Mutating a minibinder against a mycobacterial methyltransferase

A phenylalanine on a helix of the target, trans-aconitate 2-methyltransferase from Mycobacterium sp., lies against neighboring strands of a 64-residue minibinder. Beside it, the target's N-terminal segment pairs with strand 6 of the binder, extending the binder's sheet.

Target sequence: MWNPEAYLSFADHRGRPFFDLLARVGADAPRRVVDLGCGPGNLTVVLRHRWPEAVVEAWDNSPEMVAAARERGVQANLGDVRGWSPQPDTDVVLSNATLQWVPEHPELLTRWAGALAAGSWLAMQVPGNFDAPSHQAVRRLADREPWAPLLHDIPFRVGKVVETPADYAALLTDAGCSVDAWETTYIHELTDAHPVLEWITGTALRPVRSRLTDEQWDRFRAELIPLLDEAYPVRADGRTFFPFRRVFVVARTG

Starting binder: RVYVDMDEGIRVYDEDDKIIYEMSKEELEEKALEVLAHGMTKKFLQVNLKHKKTGEYGVLLVRL

Modelled complex:
Amino acid sequence: MWNPEAYLSFADHRGRPFFDLLARVGADAPRRVVDLGCGPGNLTVVLRHRWPEAVVEAWDNSPEMVAAARERGVQANLGDVRGWSPQPDTDVVLSNATLQWVPEHPELLTRWAGALAAGSWLAMQVPGNFDAPSHQAVRRLADREPWAPLLHDIPFRVGKVVETPADYAALLTDAGCSVDAWETTYIHELTDAHPVLEWITGTALRPVRSRLTDEQWDRFRAELIPLLDEAYPVRADGRTFFPFRRVFVVARTG
Amino acid sequence: RVYVDMDEGIRVYDEDDKIIYEMSKEELEEKALEVLAHGMTKKFLQVNLKHKKTGEYGVLLVRL
Repeated sequence: MWNPEAYLSFADHRGRPFFDLLARVGADAPRRVVDLGCGPGNLTVVLRHRWPEAVVEAWDNSPEMVAAARERGVQANLGDVRGWSPQPDTDVVLSNATLQWVPEHPELLTRWAGALAAGSWLAMQVPGNFDAPSHQAVRRLADREPWAPLLHDIPFRVGKVVETPADYAALLTDAGCSVDAWETTYIHELTDAHPVLEWITGTALRPVRSRLTDEQWDRFRAELIPLLDEAYPVRADGRTFFPFRRVFVVARTG
Repeated sequence: RVYVDMDEGIRVYDEDDKIIYEMSKEELEEKALEVLAHGMTKKFLQVNLKHKKTGEYGVLLVRL
């Protein structure tokens, strides 16, 4: 007899941290589950299968992402997480790879924890690789001629962009939560030409892309390649190993 | 109640210890799956997986 209550899904490497986060959220029958920074909604649909009786509320500040999520049947809303507050029936708040873009997120986490009913779940994952050689290479190149005058106003993030697991644990414990906080370094095995460049094009290089013409962008990427190849050498077997640290917090409100 | 065991397969039992979900050891081996992590509540099992041959990461959700 086959179990009709089972759901199996595969995702690329971006899904793994979300699955790792979600596995630690112990909500049984939440009324409302919120996905802050839902992107195109491909992971948001997993929440519908995890909690089929819940209202799944989703937010993203990109009109393109909201449109893609809506095409997937996700009830996605366009908005900035800075202005978001929980509805009274909110039992789970998740944010995956989003809050690193919001400098005030420690204050937001505290505010949300205080606004949620006792026994609610607040969970987030953020990249913690902002001082990695990949990010250092981008900052060094952006500071050289001819790029410096074009990129001078980008507030490149250095140092403490996100908190440590211990600092998130302290923050949310002081807000009255019980907290499970940790980090994982994922070792990505990449085989494409210039695979670290392609990886950071969608993340660390977004502010750079927005300042450059297509021609300037092509030149910037070409100049970045040797810096990245030095930091992340291609092995004799054709693989590049790319370590990627991520920080996780799962808090239950008190 | 839910048991995940790479040597025995995946089995989910109700409160009366009747099996309500099963993936045999043979199915795990055929699919070349590696169980990486799981989470469990009274109503739910999550099993995080890696496909041994393709390397794809996946999730199995089982309602109890």

All structures and outcomes here come from computation, and none has been measured. Each mutant is made from the template, the best design so far, and mutations always refer to the binder.

1. D14I+Q46Y+N48A. Binder Asp14, in a loop, has no steady target contact. On strand 5, Gln46 and Asn48 both hydrogen-bond to the backbone of target Phe19; Gln46 also touches target Leu22 and Ala23, and Asn48 bonds to target Asp20. Predicted affinity falls sharply, and the binder cannot be placed reliably. Losing the amide hydrogen bonds is a plausible cause, though no mutation is tested alone.

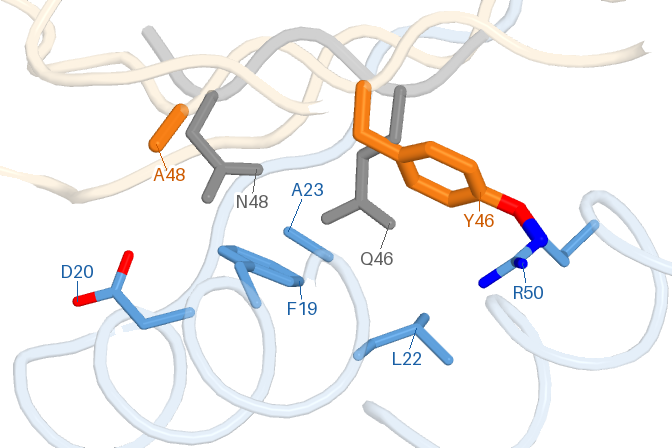
Q46Y+N48A near target Phe19, Asp20, Leu22 and Ala23, with old side chains gray, new ones orange and target residues blue. These views use one predicted model apiece and draw its polar contacts as dashes; the description keeps to bonds found in a majority of the models.

2. L60F enlarges a strand 6 leucine that rests against target Leu8. The mutant scores far below the template, with no dependable binding geometry. A rigid aromatic ring may crowd the paired strands.

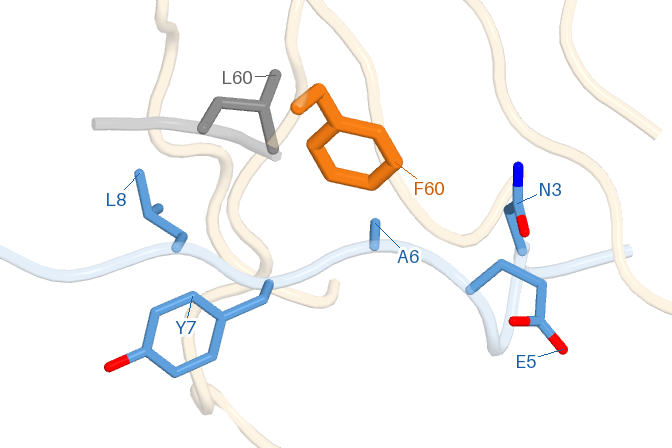
L60F overlaid on the template's pose, beside target Ala6, Tyr7 and Leu8.

3. F44R replaces a strand 5 phenylalanine lying against target Arg50. The mutant is predicted to bind much more weakly, and its placement is uncertain. A long, positive side chain probably suits the space beside another arginine poorly.

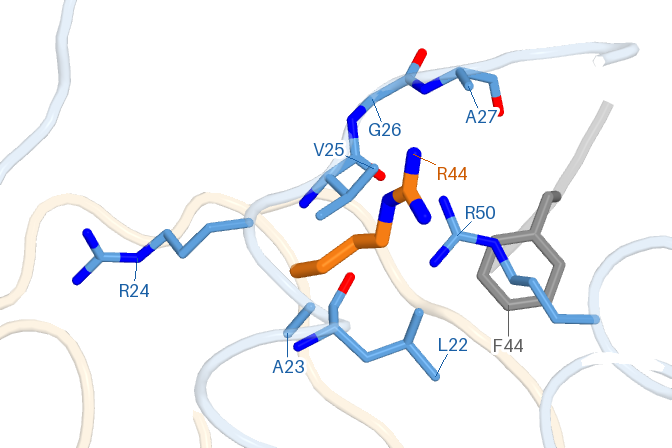
F44R overlaid on the template's pose, near target Leu22, Ala27 and Arg50.

4. F44W puts a larger aromatic ring at the same contact with target Arg50. Predicted affinity drops steeply, leaving no trustworthy complex. Aromatic character is evidently not enough, and room here may be limited.

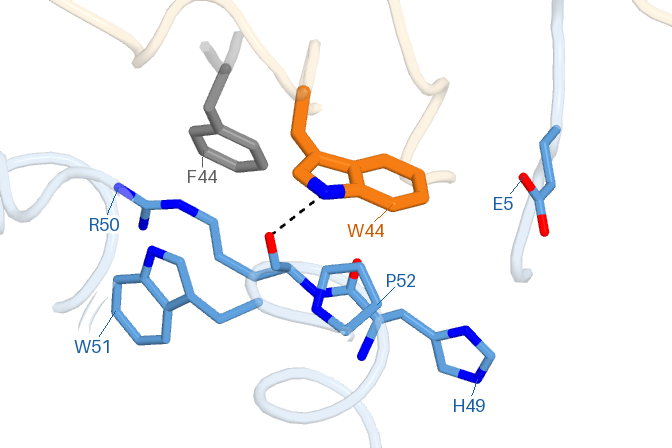
F44W with target His49, Arg50, Trp51 and Pro52.

5. L61Q alters a strand 6 leucine that pairs through its backbone with target Tyr7 and nestles against target Tyr7, His49 and Arg50. The mutant scores far below the template. Its contacts are unresolved, but a polar amide is probably costly to bury among these rings and the arginine's hydrocarbon stem.

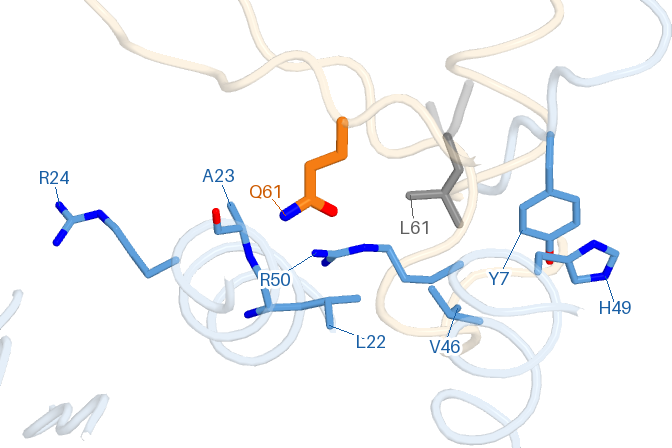
L61Q overlaid on the template's pose, among target Tyr7, His49 and Arg50.

6. L61M offers the same target residues a flexible, unbranched hydrophobic side chain. Predicted binding is much weaker, and no reliable arrangement emerges. Together with L61Q, this suggests that leucine's branched shape matters as well as its hydrophobicity.

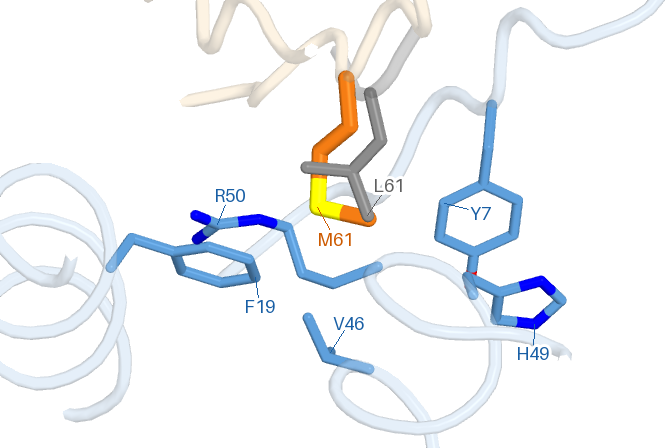
L61M with target Tyr7, Val46, His49 and Arg50.

7. V59R changes a strand 6 valine whose backbone pairs with target Ser9 and whose side chain meets target Phe19 and Val46. Predicted affinity falls a long way, and the binder has no settled position. Arginine likely forces bulk and charge into a hydrophobic patch.

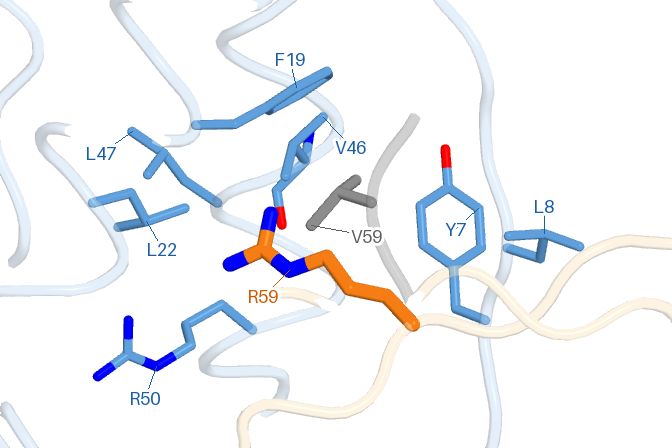
V59R overlaid on the template's pose, near target Phe19, Leu22 and Val46.

8. I20S+K42T+E56D. Binder Ile20 on strand 3 makes a backbone hydrogen bond to target Asn3, loop residue Lys42 grazes target Asp28, and Glu56 on strand 6 touches target Phe10. The mutant scores below the template. Asp56 still reaches Phe10, but Ser20 and Thr42 have no steady partners. Binder Val2 and Leu49 gain contact with target Leu8, while binder Leu33 leaves Phe10 and binder Arg63 loses its salt bridge to target Glu5. The losses may outweigh the gains, but cannot be traced to one mutation.

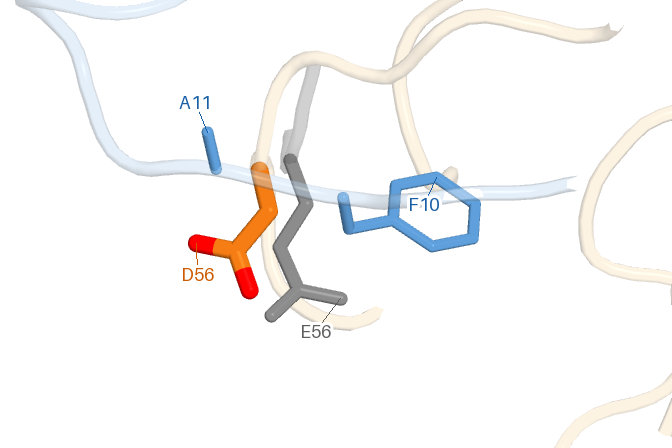
E56D beside target Phe10 and Ala11.

9. I20L+Y21H+L60P. On strand 3, Ile20 bonds to target Asn3 and Tyr21 touches target Asn3 and Ala6; binder Leu60 meets target Leu8. The mutant is predicted to bind far more weakly and cannot be positioned with confidence. Proline, which lacks a backbone NH, could distort strand 6, although the other mutations may contribute.

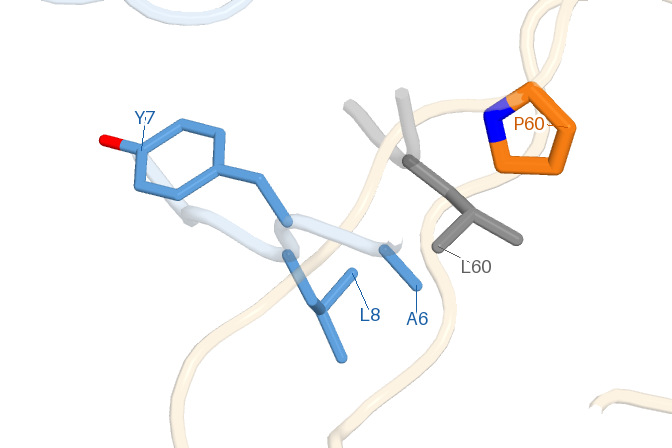
L60P overlaid on the template's pose, alongside target Ala6, Tyr7 and Leu8.

10. R63I removes a strand 6 arginine that holds target Glu5 by backbone pairing and a salt bridge, and also touches target Pro52. Predicted affinity falls sharply, with no clear binding mode. Isoleucine suits strands, so the missing charge and reach are the likelier explanation.

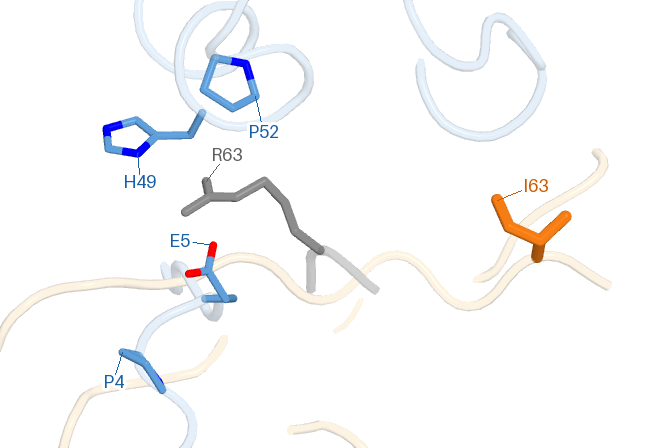
R63I overlaid on the template's pose, near target Glu5, His49 and Pro52.

11. G39E adds a side chain on strand 4, where glycine only brushes target Ala23. Predicted affinity rises, and this mutant becomes the template. Glu39 rests against Ala23 and forms a salt bridge with target Arg24, while binder Tyr21 picks up target Pro4. The gain probably comes from covering more of the helix, and perhaps from steadying the strand.

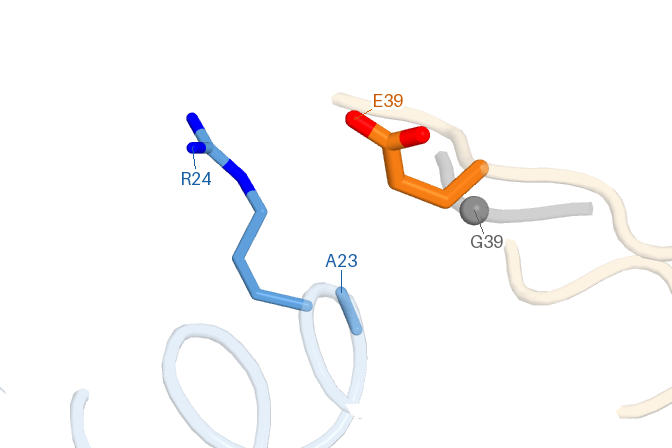
G39E beside target Ala23 and Arg24.

12. E22M+Q46R+L61K. Binder Glu22 on strand 3 has no steady partner, Gln46 bonds to the backbone of target Phe19, and Leu61 sits among target Tyr7, His49 and Arg50. The mutant scores far below the template, and its geometry is unreliable. Lysine near Arg50 would fit the earlier sensitivity of position 61, but losing Gln46 could matter too.

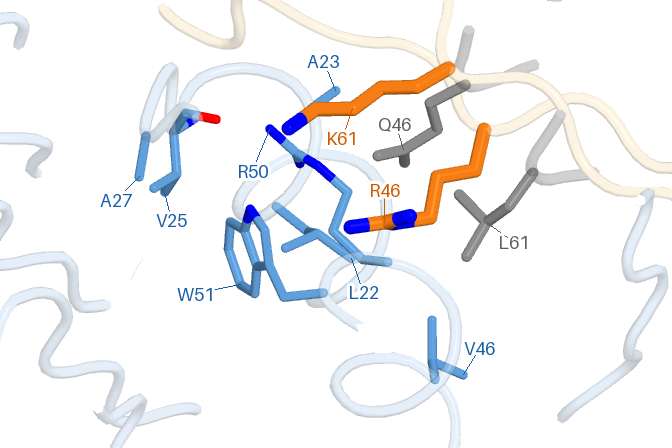
Q46R+L61K overlaid on the template's pose, near target Leu22, Ala23, Val46 and Arg50.

13. H38Y+E39S+K42P. Binder His38 on strand 4 and Lys42 in the following loop lack steady contacts in this template, while Glu39 engages target Ala23 and Arg24. The mutant is predicted to bind more tightly, and all its mutations are carried forward. Ser39 stays against Ala23 and trades the salt bridge for a hydrogen bond to that alanine's backbone. Tyr38 and Pro42 make no steady contact, and binder Tyr57 loses its hydrogen bond to target Arg16. The new bond or a stiffer loop may help, but their effects are not separated.

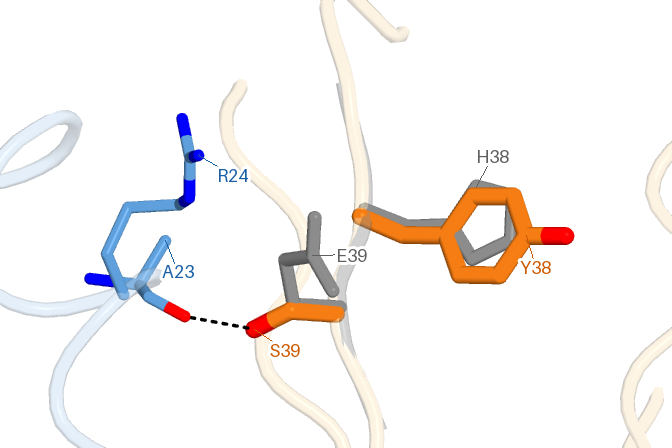
H38Y+E39S with target Ala23 and Arg24.

14. K31R exchanges positive side chains on binder helix 1, where lysine has no steady target contact. Predicted affinity is essentially unchanged, so the template stays. Arg31 just skims target Leu8, apparently too lightly to matter.

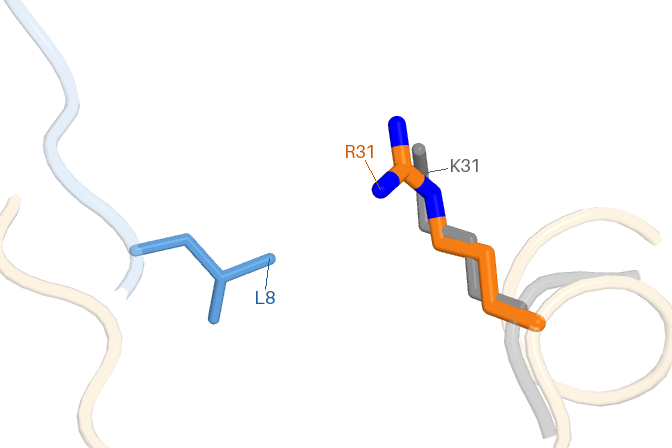
K31R near target Leu8.

15. K31R+F44V+Y57W. Binder Lys31 lacks a steady partner, Phe44 lies against target Arg50, and Tyr57 on strand 6 pairs with target Ala11 while touching target His13, Arg16 and Phe19. The mutant scores above the template and replaces it. Val44 keeps the Arg50 contact, and Trp57 keeps the tyrosine's partners except Phe19. Binder Asp14 reaches target Trp2, binder Arg63 bonds to the backbone of target His49, and binder Lys43 leaves target Asp28. Since K31R alone is neutral, the gain likely involves the compact, strand-favoring valine, the broader tryptophan ring, or both.

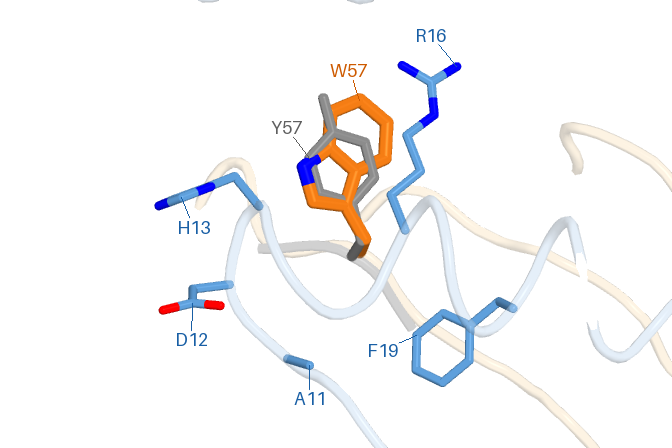
Y57W with target Ala11, His13, Arg16 and Phe19.

16. P42D+V62S+L64A. Binder Pro42 now rests against target Asp28, Val62 on strand 6 lightly brushes target Pro4, Glu5 and Ala6, and the terminal Leu64 touches target Trp2. Predicted affinity falls. Ser62 hydrogen-bonds to Trp2 and Ala64 still touches it, but Asp42 sits close to the like-charged Asp28. Binder Leu60 shifts from target Leu8 to Ala6, and binder Arg63 loses its backbone pairing with Glu5. Repulsion and a frayed strand end are both plausible causes.

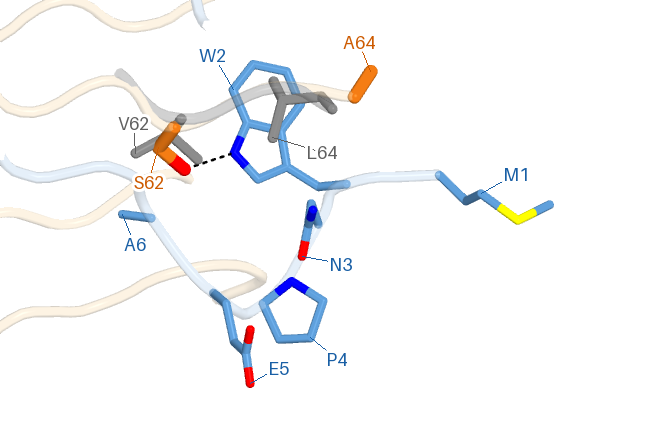
V62S+L64A near target Trp2, Pro4, Glu5 and Ala6.

17. Q46L+G58M+L61S. Binder Gln46 bonds to the backbone of target Phe19, Gly58 on strand 6 grazes target Ser9, Phe10 and Phe19, and Leu61 fits against target Tyr7, His49 and Arg50. The mutant is predicted to bind much more weakly, with no credible placement. A lost hydrogen bond, crowding at position 58 and a gap at position 61 could each contribute.

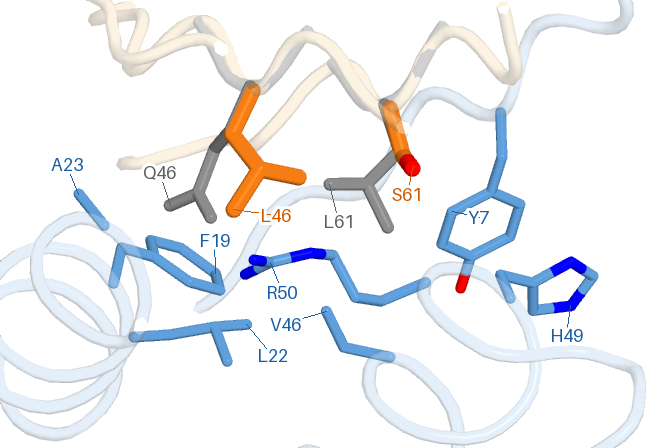
Q46L+L61S overlaid on the template's pose, among target Tyr7, Phe19, Leu22 and Arg50.

18. D14E+E15L+W57M. In a binder loop, Asp14 touches target Trp2 and Glu15 has no steady partner; binder Trp57 covers target His13 and Arg16. The mutant scores below the template. Met57 keeps the pairing with target Ala11 and meets target Arg16 and Phe19, but misses His13. Neither new loop residue holds the target, and binder Val2, Ile20 and Leu64 all lose Trp2. Thinner packing around Trp2 and His13 may outweigh new contacts such as binder Leu36 against Arg16.

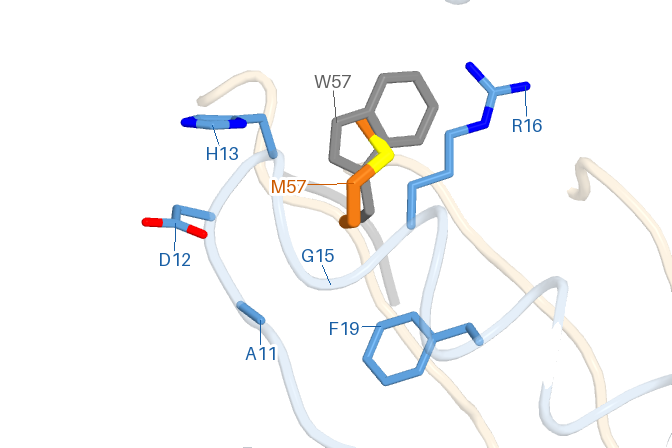
W57M with target Ala11, His13, Arg16 and Phe19.

The best design is mutant 15, which scores far above the start and has a confidently modelled interface. Relative to the starting binder, it carries K31R+H38Y+G39S+K42P+F44V+Y57W.

Final binder: RVYVDMDEGIRVYDEDDKIIYEMSKEELEERALEVLAYSMTPKVLQVNLKHKKTGEWGVLLVRL

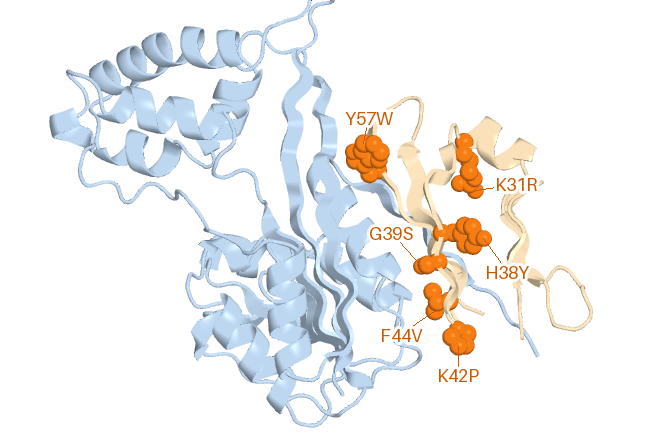
The final complex, with the target pale blue, the binder pale orange and side chains that differ from the start as orange spheres.

The predictions favor a binder whose strand 6 pairs with target Ala11, Ser9, Tyr7 and Glu5 through positions 57, 59, 61 and 63. The preferred side chains are a large aromatic at 57 against target His13 and Arg16, valine at 59 against target Phe19 and Val46, leucines at 60 and 61, and arginine at 63 for target Glu5. Along the target helix, the better designs retain the amides of Gln46 and Asn48, although these are only ever changed alongside other positions. They also give position 39 a polar side chain that reaches target Ala23. Valine or phenylalanine is accommodated at 44, and the best design gathers Val2, Asp14, Ile20 and Leu64 around target Trp2.

The predictions argue against extra bulk at 44 and 60, arginine at 44 or 59, replacing Leu61 even with methionine, and giving up Arg63. With less certainty, because the evidence comes from combined mutations, they also disfavor proline within strand 6 and an acidic residue beside target Asp28.